Researcher: The target is DNA primase from Rhodobacterales: MSRLSVALFSASLAFLSGAGSPALAESDAERAARCTGQANIVTRAVELRADGADQGTATARLEASDSGIDPKYAPSISVLVGWIYTLPVDQLTPETSIAFQTQCLGYKP

The starting antibody Fv, numbered sequentially along each chain, is: VH: QVQLQESGPGLVKPSQTLSLTCSFSGFSSSYSFEFFGWIRQPSGKGLEWLAHIFGEDLTIYNPSLKSRLTISKDTSKNQVSLKITSVTAADTAVYFCAHINFGQLAFDYWGQGTLVTVSS VL: DIQMTQSTSSLSASVGDRVTITCRASQSIYDNLNWYQQKPGKAVKLLIYYANSLQSGVPSRFSGSGSGTDYTLTISSLQQEDFATYFCQQSSITPFTFGQGTKLEIK

Folding the sequences together gives this model.
């Protein structure tokens, strides 16, 4: 469960292989669905950290099969939790998930 | 390809506000959910992280300087700015802007730095 | 705040040597440990992220290892261009903090 596999996901999310751009481009609908799924993970990570879970516990909870996280986005969990655990405690608020989703939706590779 | 370039005043008098601008370019796509930040290095000393910004609004400051720092980003201009109020000689340093890769949580691209001297 | 300690501030070595630089965190950082190279007059360069991942474009003679609080940068066969200062940095929690640096001087 290393951040390495999710680092490939996150750093490589924008890297969709340069040669076939239109065929590899994420549609607006696909982006909205991904950003919603990933923002849900952010919201859950914020809640877990605000409730006192450490980073390892939060990651394991969200990766569990009964977490309610769409398995399609499970590769994102480690990176998103890692990011949330860098924040000062006064940023463990719904505004953080909203900021993530806003930036995610505005990203058009 | 990717470039970050700091611009600053060179010399600032004590008690004034230090303003720095970082221009970034060469990103093949918008990295709107990536981070930009500022690090400084006093002469012969270590690196000190000052602040970073995610998007246009999610700002994080080093608590030791928080009351004096303001970071902002203007994505339409590809710029990140830092202000440090009430400067003293202790603020004399080389100031770097850098990009933080979201998936790595590491400063993967740095500017070359700009020296700011605070002197009467 | 997490204090990062590089126990060696300077180190002399010859071209071809294997060089090891160590870094200790004041608490567990969950492999959120990065290594950087700084040369005078040049932009700082990321070498290793997440303890052991080699950054794109960095020569394979650089490697990282460690876990918990103790981390290591290794240069397997020192080259003349590797004369520089090396910093570790934690990205586990803000404020992000750096080690004081290890200056590598070629003998």
């Amino acid at each position: 469960m290393s951040r390495l596999s999710v680092a490939l996901f996150s750093a490589s999310l924008a890297f969709l292989s340069g040669a076939g751009s239109p065929a590899l481009a994420e549609s607006d609908a696909e982006r909205a669905a991904r950003c919603t799924g990933q923002a849900n993970i952010v919201t859950r990570a914020v809640e877990l950290r605000a409730d006192g879970a450490d980073q390892g516990t939060a990651t394991a909870r969200l990766e569990a099969s009964d977490s309610g996280i769409d398995p399609k986005y499970a590769p994102s969990i480690s990176v998103l939790v890692g990011w949330i655990y860098t924040l000062p405690v006064d940023q463990l608020t719904p505004e953080t998930s909203i900021a993530f989703q806003t930036q995610c939706l505005g990203y058009k590779p | 390809q990717v470039q970050l370039q700091e611009s600053g005043p060179g010399l600032v008098k004590p008690s004034q506000t230090l303003s720095l601008t970082c221009s970034f370019s060469g990103f093949s796509s918008s990295y709107s959910f990536e981070f930009f930040g500022w690090i400084r290095q006093p002469s012969g000393k270590g690196l000190e992280w000052l602040a970073h910004i995610f998007g246009e609004d999610l700002t994080i400051y080093n608590p030791s300087l928080k009351s004096r720092l303001t970071i902002s980003k203007d994505t339409s201009k590809n710029q990140v700015s830092l202000k440090i109020t009430s400067v003293t000689a202790a603020d004399t340093a080389v100031y770097f802007c850098a990009h933080i890769n979201f998936g790595q949580l590491a400063f993967d691209y740095w500017g070359q730095g700009t020296l700011v001297t605070v002197s009467s | 705040d997490i204090q990062m300690t590089q126990s060696t501030s300077s180190l002399s070595a010859s071209v071809g040597d294997r060089v090891t630089i160590t870094c200790r965190a004041s608490q567990s950082i969950y492999d959120n440990l990065n290594w950087y190279q700084q040369k005078p007059g040049k932009a700082v360069k990321l070498l290793i992220y997440y303890a052991n991942s080699l950054q794109s474009g960095v020569p394979s003679r650089f490697s990282g290892s460690g876990s918990g609080t103790d981390y290591t940068l290794t240069i397997s066969s020192l080259q003349q261009e590797d004369f520089a200062t090396y910093f570790c940095q934690q990205s586990s929690i803000t404020p992000f903090t750096f080690g004081q640096g290890t200056k590598l001087e070629i003998k």

Modeller: All structures and binding outcomes here are computed predictions, not measurements.

Researcher: What does the first trial, light Ile93→Trp with Phe96→Leu, do?

Modeller: In CDR-L3, Ile93 grazes target Arg49, Tyr85 and Thr86, while Phe96 rests against Thr86. The variant ranks far lower than the start, our baseline, and has no reliable pose. Tryptophan may crowd the site, or leucine may lose the ring's packing.

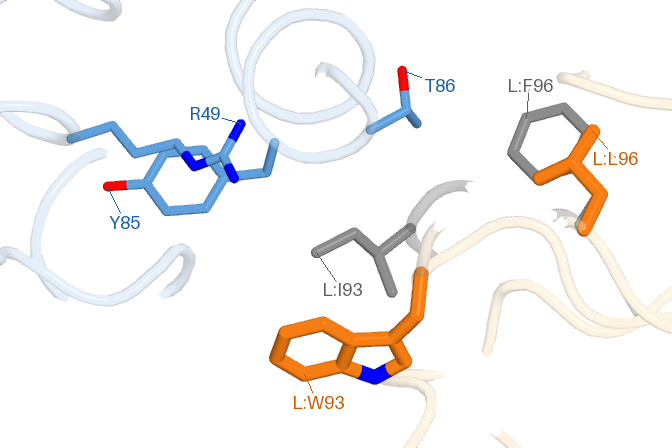
Light Ile93→Trp and Phe96→Leu near target Arg49, Tyr85 and Thr86, with old side chains gray, new ones orange and target residues blue. Here and below, any dashes link polar atoms that lie close in one sampled model; the text goes by what most predictions agree on, which may be fewer bonds.

Researcher: And heavy Phe33→Glu?

Modeller: This CDR-H1 ring lies against target Gln103, Cys104 and Tyr107. The edit gives a much poorer predicted binder, with no dependable placement. A carboxylate probably cannot replace that broad nonpolar surface and is costly to bury.

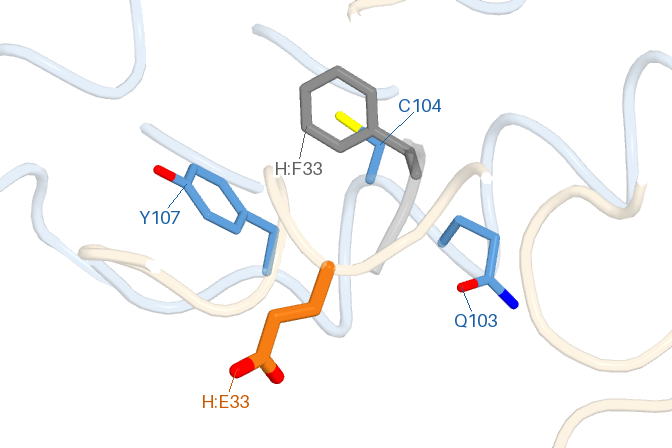
Heavy Phe33→Glu near target Gln103, Cys104 and Tyr107.

Researcher: What about heavy Gly55→Asn with Gly103→Asp?

Modeller: Gly55 in CDR-H2 brushes target Gln103, and Gly103 in CDR-H3 brushes target Val79. The pair ranks far lower, its pose uncertain. Either new side chain could crowd or strain its loop.

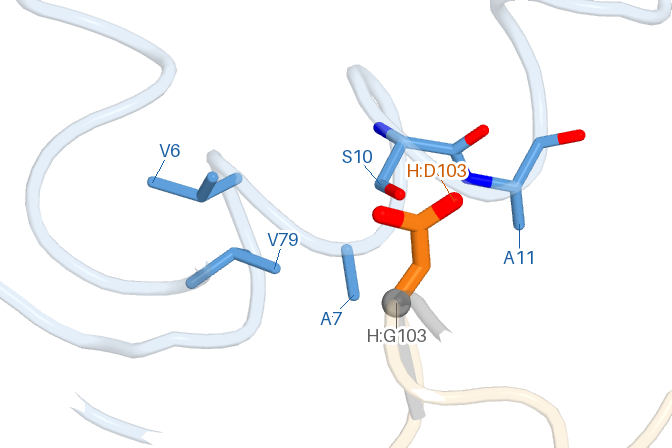
Heavy Gly103→Asp near target Ser10, Ala11 and Val79.

Researcher: Heavy Tyr31→Arg with Ser32→Lys?

Modeller: In CDR-H1, Tyr31 has no stable contact, while Ser32 hydrogen-bonds to the backbone of target Gln103. This ranks far below the baseline, without a trustworthy pose. Lysine may be too long to reproduce serine's bond, though arginine could also contribute.

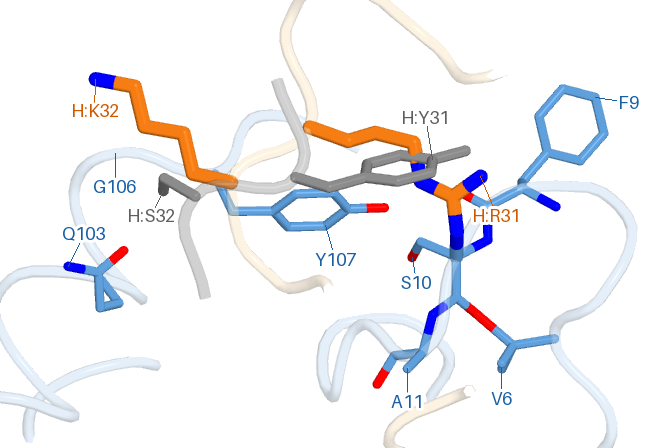
Heavy Tyr31→Arg and Ser32→Lys near target Gln103, Gly106 and Tyr107.

Researcher: How about heavy Ser32→Tyr with light Ile93→Thr?

Modeller: Ser32 makes that backbone bond, and Ile93 skims target Arg49, Tyr85 and Thr86. The result is a far poorer predicted binder whose contacts are uncertain. Tyrosine may not fit the serine's space, but neither edit is isolated.

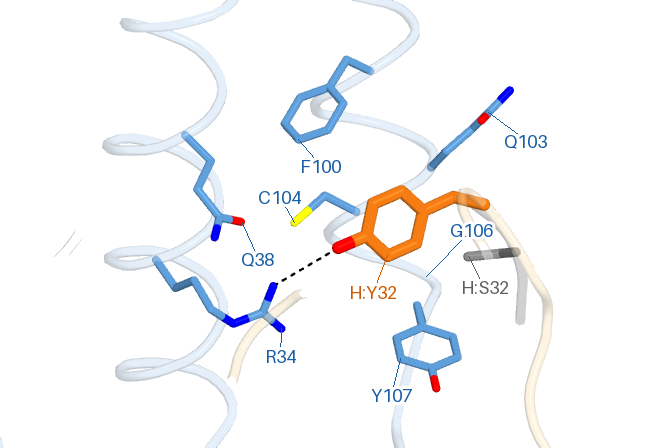
Heavy Ser32→Tyr near target Phe100, Gln103 and Tyr107.

Researcher: What does heavy Gly55→Thr do alone?

Modeller: The glycine only just reaches target Gln103. Threonine ranks far lower and leaves the pose unresolved. The loop probably needs glycine's small size or unusual backbone angles, which could also explain the earlier asparagine result.

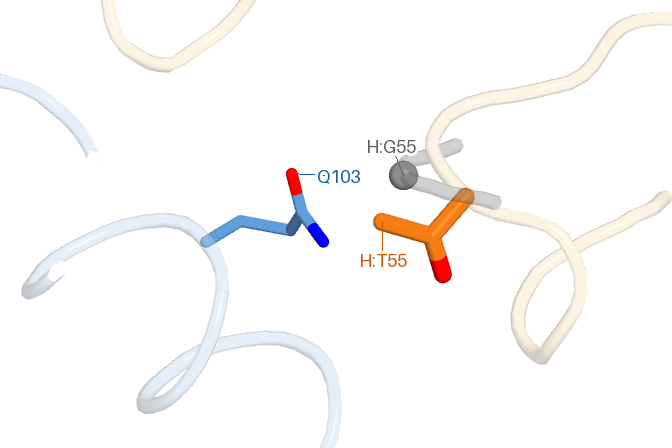
Heavy Gly55→Thr near target Gln103.

Researcher: And heavy Leu58→Tyr with Phe102→Asp?

Modeller: Leu58 in CDR-H2 sits against target Trp83, and Phe102 in CDR-H3 covers target Val79, Leu80, Trp83 and Phe100. The variant ranks much lower and cannot be placed reliably. Putting a charge into that hydrophobic patch is the likelier cause, although tyrosine's bulk may matter.

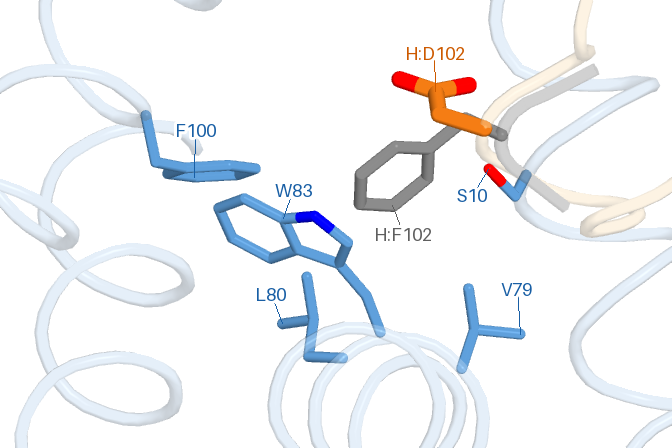
Heavy Phe102→Asp near target Val79, Leu80, Trp83 and Phe100.

Researcher: Heavy Ser32→Glu with Phe54→Thr?

Modeller: Ser32 bonds to target Gln103, while Phe54 in CDR-H2 presses against that residue and target Trp83. Together the edits make a much poorer predicted binder, with no settled pose. Lost aromatic packing or a lost hydrogen bond could be responsible.

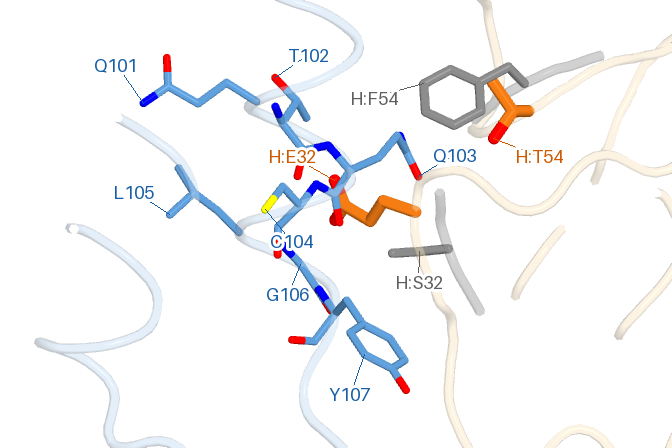
Heavy Ser32→Glu and Phe54→Thr near target Gln103, Cys104 and Tyr107.

Researcher: What happens with heavy Leu105→Ile and light Ser53→Gly?

Modeller: Leu105 in CDR-H3 contacts target Arg3 and Gly82, and Ser53 in CDR-L2 grazes target Leu4. This trial ranks far lower, with no credible pose. Isoleucine's branching near the backbone might distort one loop, or glycine might loosen the other.

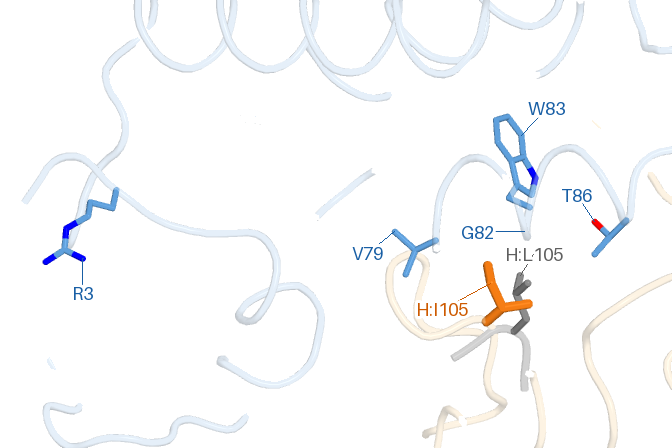
Heavy Leu105→Ile near target Arg3, Gly82 and Trp83.

Researcher: And heavy Tyr31→Gly with Gly103→Asp?

Modeller: Tyr31 has no lasting contact, and Gly103 brushes target Val79. The pair ranks higher and becomes the baseline. Gly31 grazes target Gln103, while Asp103 lightly touches target Ser12, Leu13, Phe15 and Val79. Heavy Phe33 gains a backbone hydrogen bond to target Gln103, perhaps because glycine lets CDR-H1 adjust. Neither edit can take sole credit, but aspartate is tolerated here, which casts further suspicion on its earlier partner, heavy Asn55.

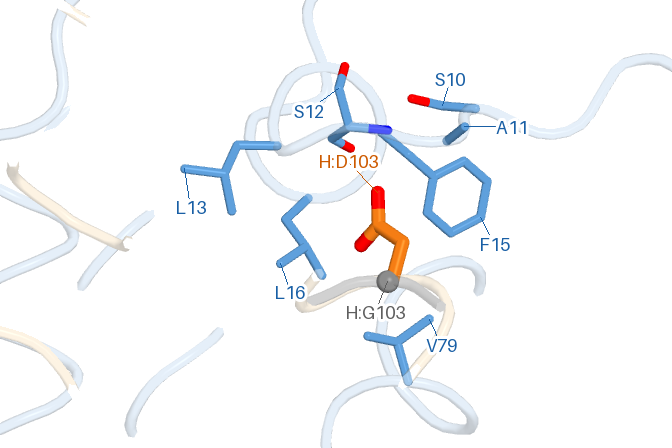
Heavy Gly103→Asp near target Ser12, Leu13, Phe15 and Val79.

Researcher: What about heavy Gly55→Asp with Asp103→Arg?

Modeller: Gly55 skims target Gln103, and Asp103 has the light contacts just described. The variant ranks far lower and has no reliable placement. That again fits a need for glycine at heavy 55, though the charge reversal may also hurt.

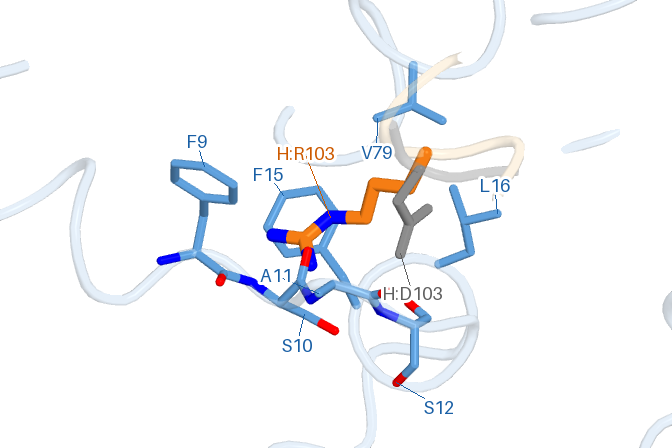
Heavy Asp103→Arg near target Ser12, Phe15 and Val79.

Researcher: Heavy Phe54→Tyr with light Ser92→Thr?

Modeller: Phe54 lies against target Trp83 and Gln103, while Ser92 in CDR-L3 brushes target Gln55, Tyr85 and Thr86. This is a far poorer predicted binder. The pose shifts: Tyr54 meets target Phe100 and Gln103 but leaves Trp83, and Thr92 grazes only Tyr85 and Thr86. Heavy Phe33 loses its backbone bond, and heavy Phe102 its packing against target Val79. The added hydroxyl may be hard to accommodate, though the light edit cannot be excluded.

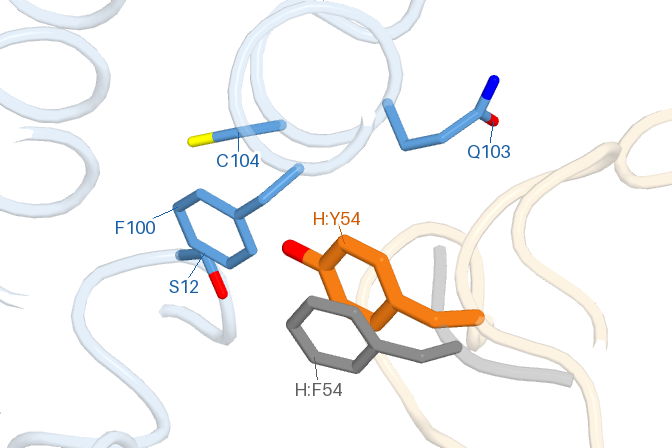
Heavy Phe54→Tyr near target Phe100, Gln103 and Cys104.

Researcher: How does heavy Thr59→Lys fare?

Modeller: This CDR-H2 threonine hydrogen-bonds through its backbone to target Gln91. Lysine ranks higher and is carried forward. The bond persists, as it needs no particular side chain. Elsewhere, heavy Ser28 now packs against target Pro109, heavy Ser29 bonds to the backbone of target Lys108, and light Ile93 settles against target Thr86. Lysine's own contacts do not explain the gain.

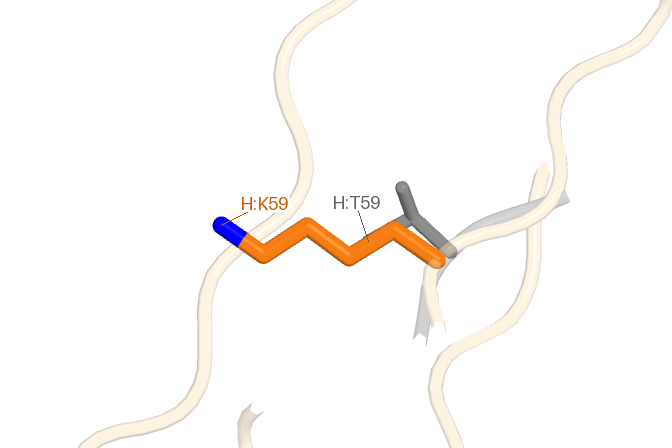
The heavy Thr59→Lys edit in close-up.

Researcher: And heavy Asn101→Tyr with light Thr94→Asn?

Modeller: Asn101 in CDR-H3 has no steady partner on the target. Thr94 in CDR-L3 bonds to the backbone of target Thr86 through both backbone and side chain. The pair ranks far below the baseline, its pose uncertain. Asparagine may spoil that bonding geometry, or tyrosine may disturb CDR-H3.

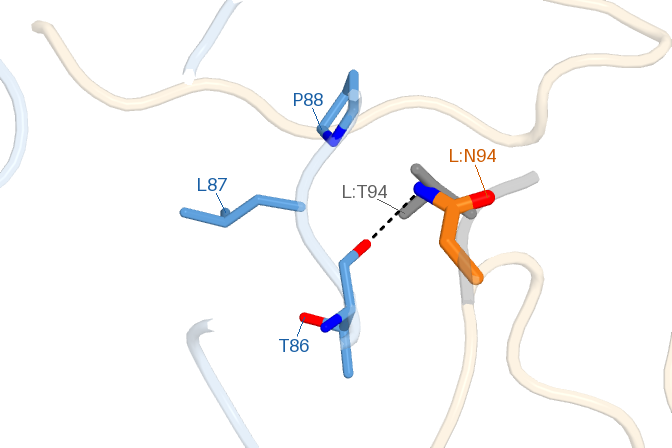
Light Thr94→Asn near target Thr86, Leu87 and Pro88.

Researcher: Heavy Ser28→Gly with light Phe96→His?

Modeller: Ser28 in CDR-H1 rests on target Pro109, and Phe96 on target Thr86. A much poorer predicted binder results, without dependable contacts. Both variants replacing light Phe96 fare badly, suggesting its nonpolar ring matters, but each carries another edit.

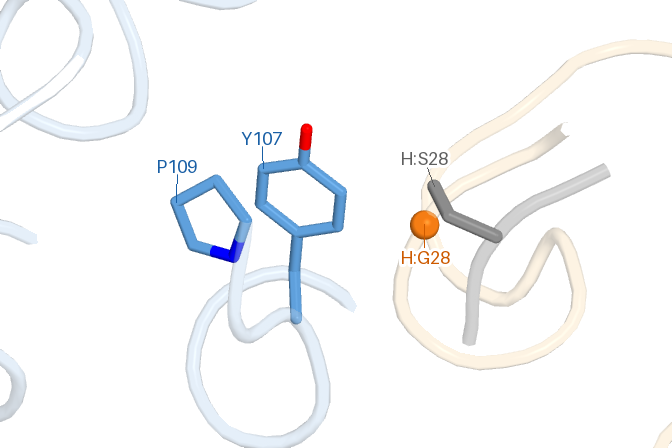
Heavy Ser28→Gly near target Tyr107 and Pro109.

Researcher: What about heavy Glu34→Gly with Leu105→Arg?

Modeller: Glu34 in CDR-H1 grazes target Tyr107, and in this baseline Leu105 only brushes target Gly82, Trp83 and Thr86. The pair ranks higher and is kept. The pose shifts, with Arg105 lying against Gly82 and Thr86, and Gly34 making no stable contact. Heavy Ser30 gains packing against target Tyr107 and Lys108 and a bond to the latter's backbone, while heavy Ser29 and Phe33 lose their hydrogen bonds. Arginine's reach may improve packing, and glycine may let CDR-H1 resettle, but their effects cannot be separated.

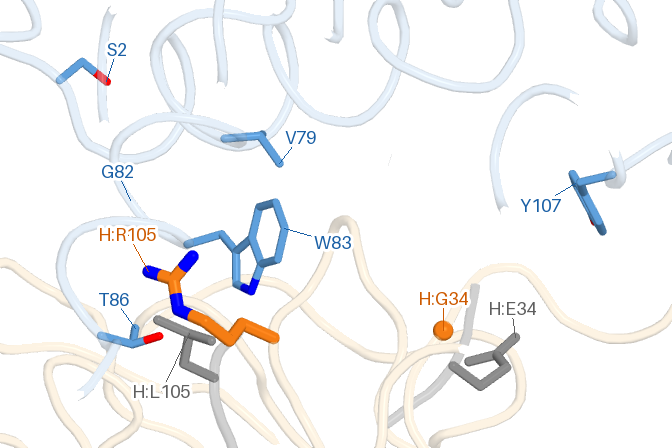
Heavy Glu34→Gly and Leu105→Arg near target Gly82, Thr86 and Tyr107.

Researcher: Which design is best overall?

Modeller: The one carrying heavy Tyr31→Gly, Glu34→Gly, Thr59→Lys, Gly103→Asp and Leu105→Arg. It ranks far higher than the start and has a confidently predicted interface. Its sequence is: VH: QVQLQESGPGLVKPSQTLSLTCSFSGFSSSGSFGFFGWIRQPSGKGLEWLAHIFGEDLKIYNPSLKSRLTISKDTSKNQVSLKITSVTAADTAVYFCAHINFDQRAFDYWGQGTLVTVSS VL: DIQMTQSTSSLSASVGDRVTITCRASQSIYDNLNWYQQKPGKAVKLLIYYANSLQSGVPSRFSGSGSGTDYTLTISSLQQEDFATYFCQQSSITPFTFGQGTKLEIK

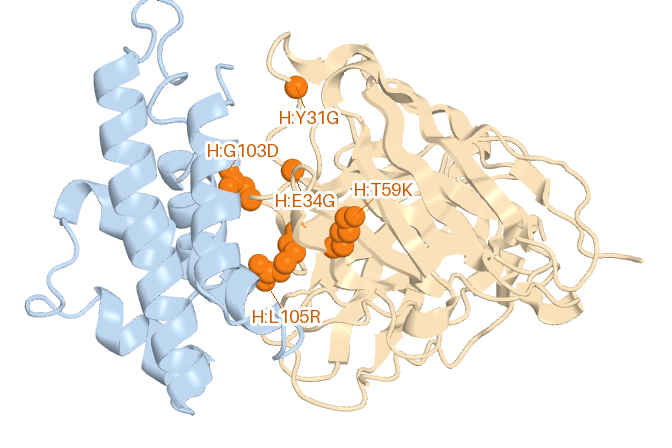
The final complex, with the target pale blue, the binder pale orange and side chains that differ from the start as orange spheres.

Researcher: What does this target want from a binder?

Modeller: The predictions favor a nonpolar, largely aromatic core. Heavy Phe35, Phe54, Leu58 and Phe102 surround target Trp83, while heavy Phe33 covers target Phe100, Gln103, Cys104 and Tyr107. At target Thr86, they favor hydrogen bonding from light Thr94 and packing from light Ile93, light Phe96 and the long heavy Arg105.

Along the target's loops, the small, polar heavy Ser30 bonds to Lys108, the backbone of heavy Lys59 bonds to Gln91, heavy Ile60 packs around Pro88, and heavy framework Lys66 forms a salt bridge with Asp90.

The predictions argue against a charge at heavy 33 and against replacing heavy Gly55. With less certainty, since the edits are paired, they disfavor enlarging heavy Ser32 or altering heavy Phe54, heavy Phe102, light Thr94 or light Phe96. They favor keeping that core and editing side chains with little target contact, although heavy Gly55 shows that even these can be sensitive.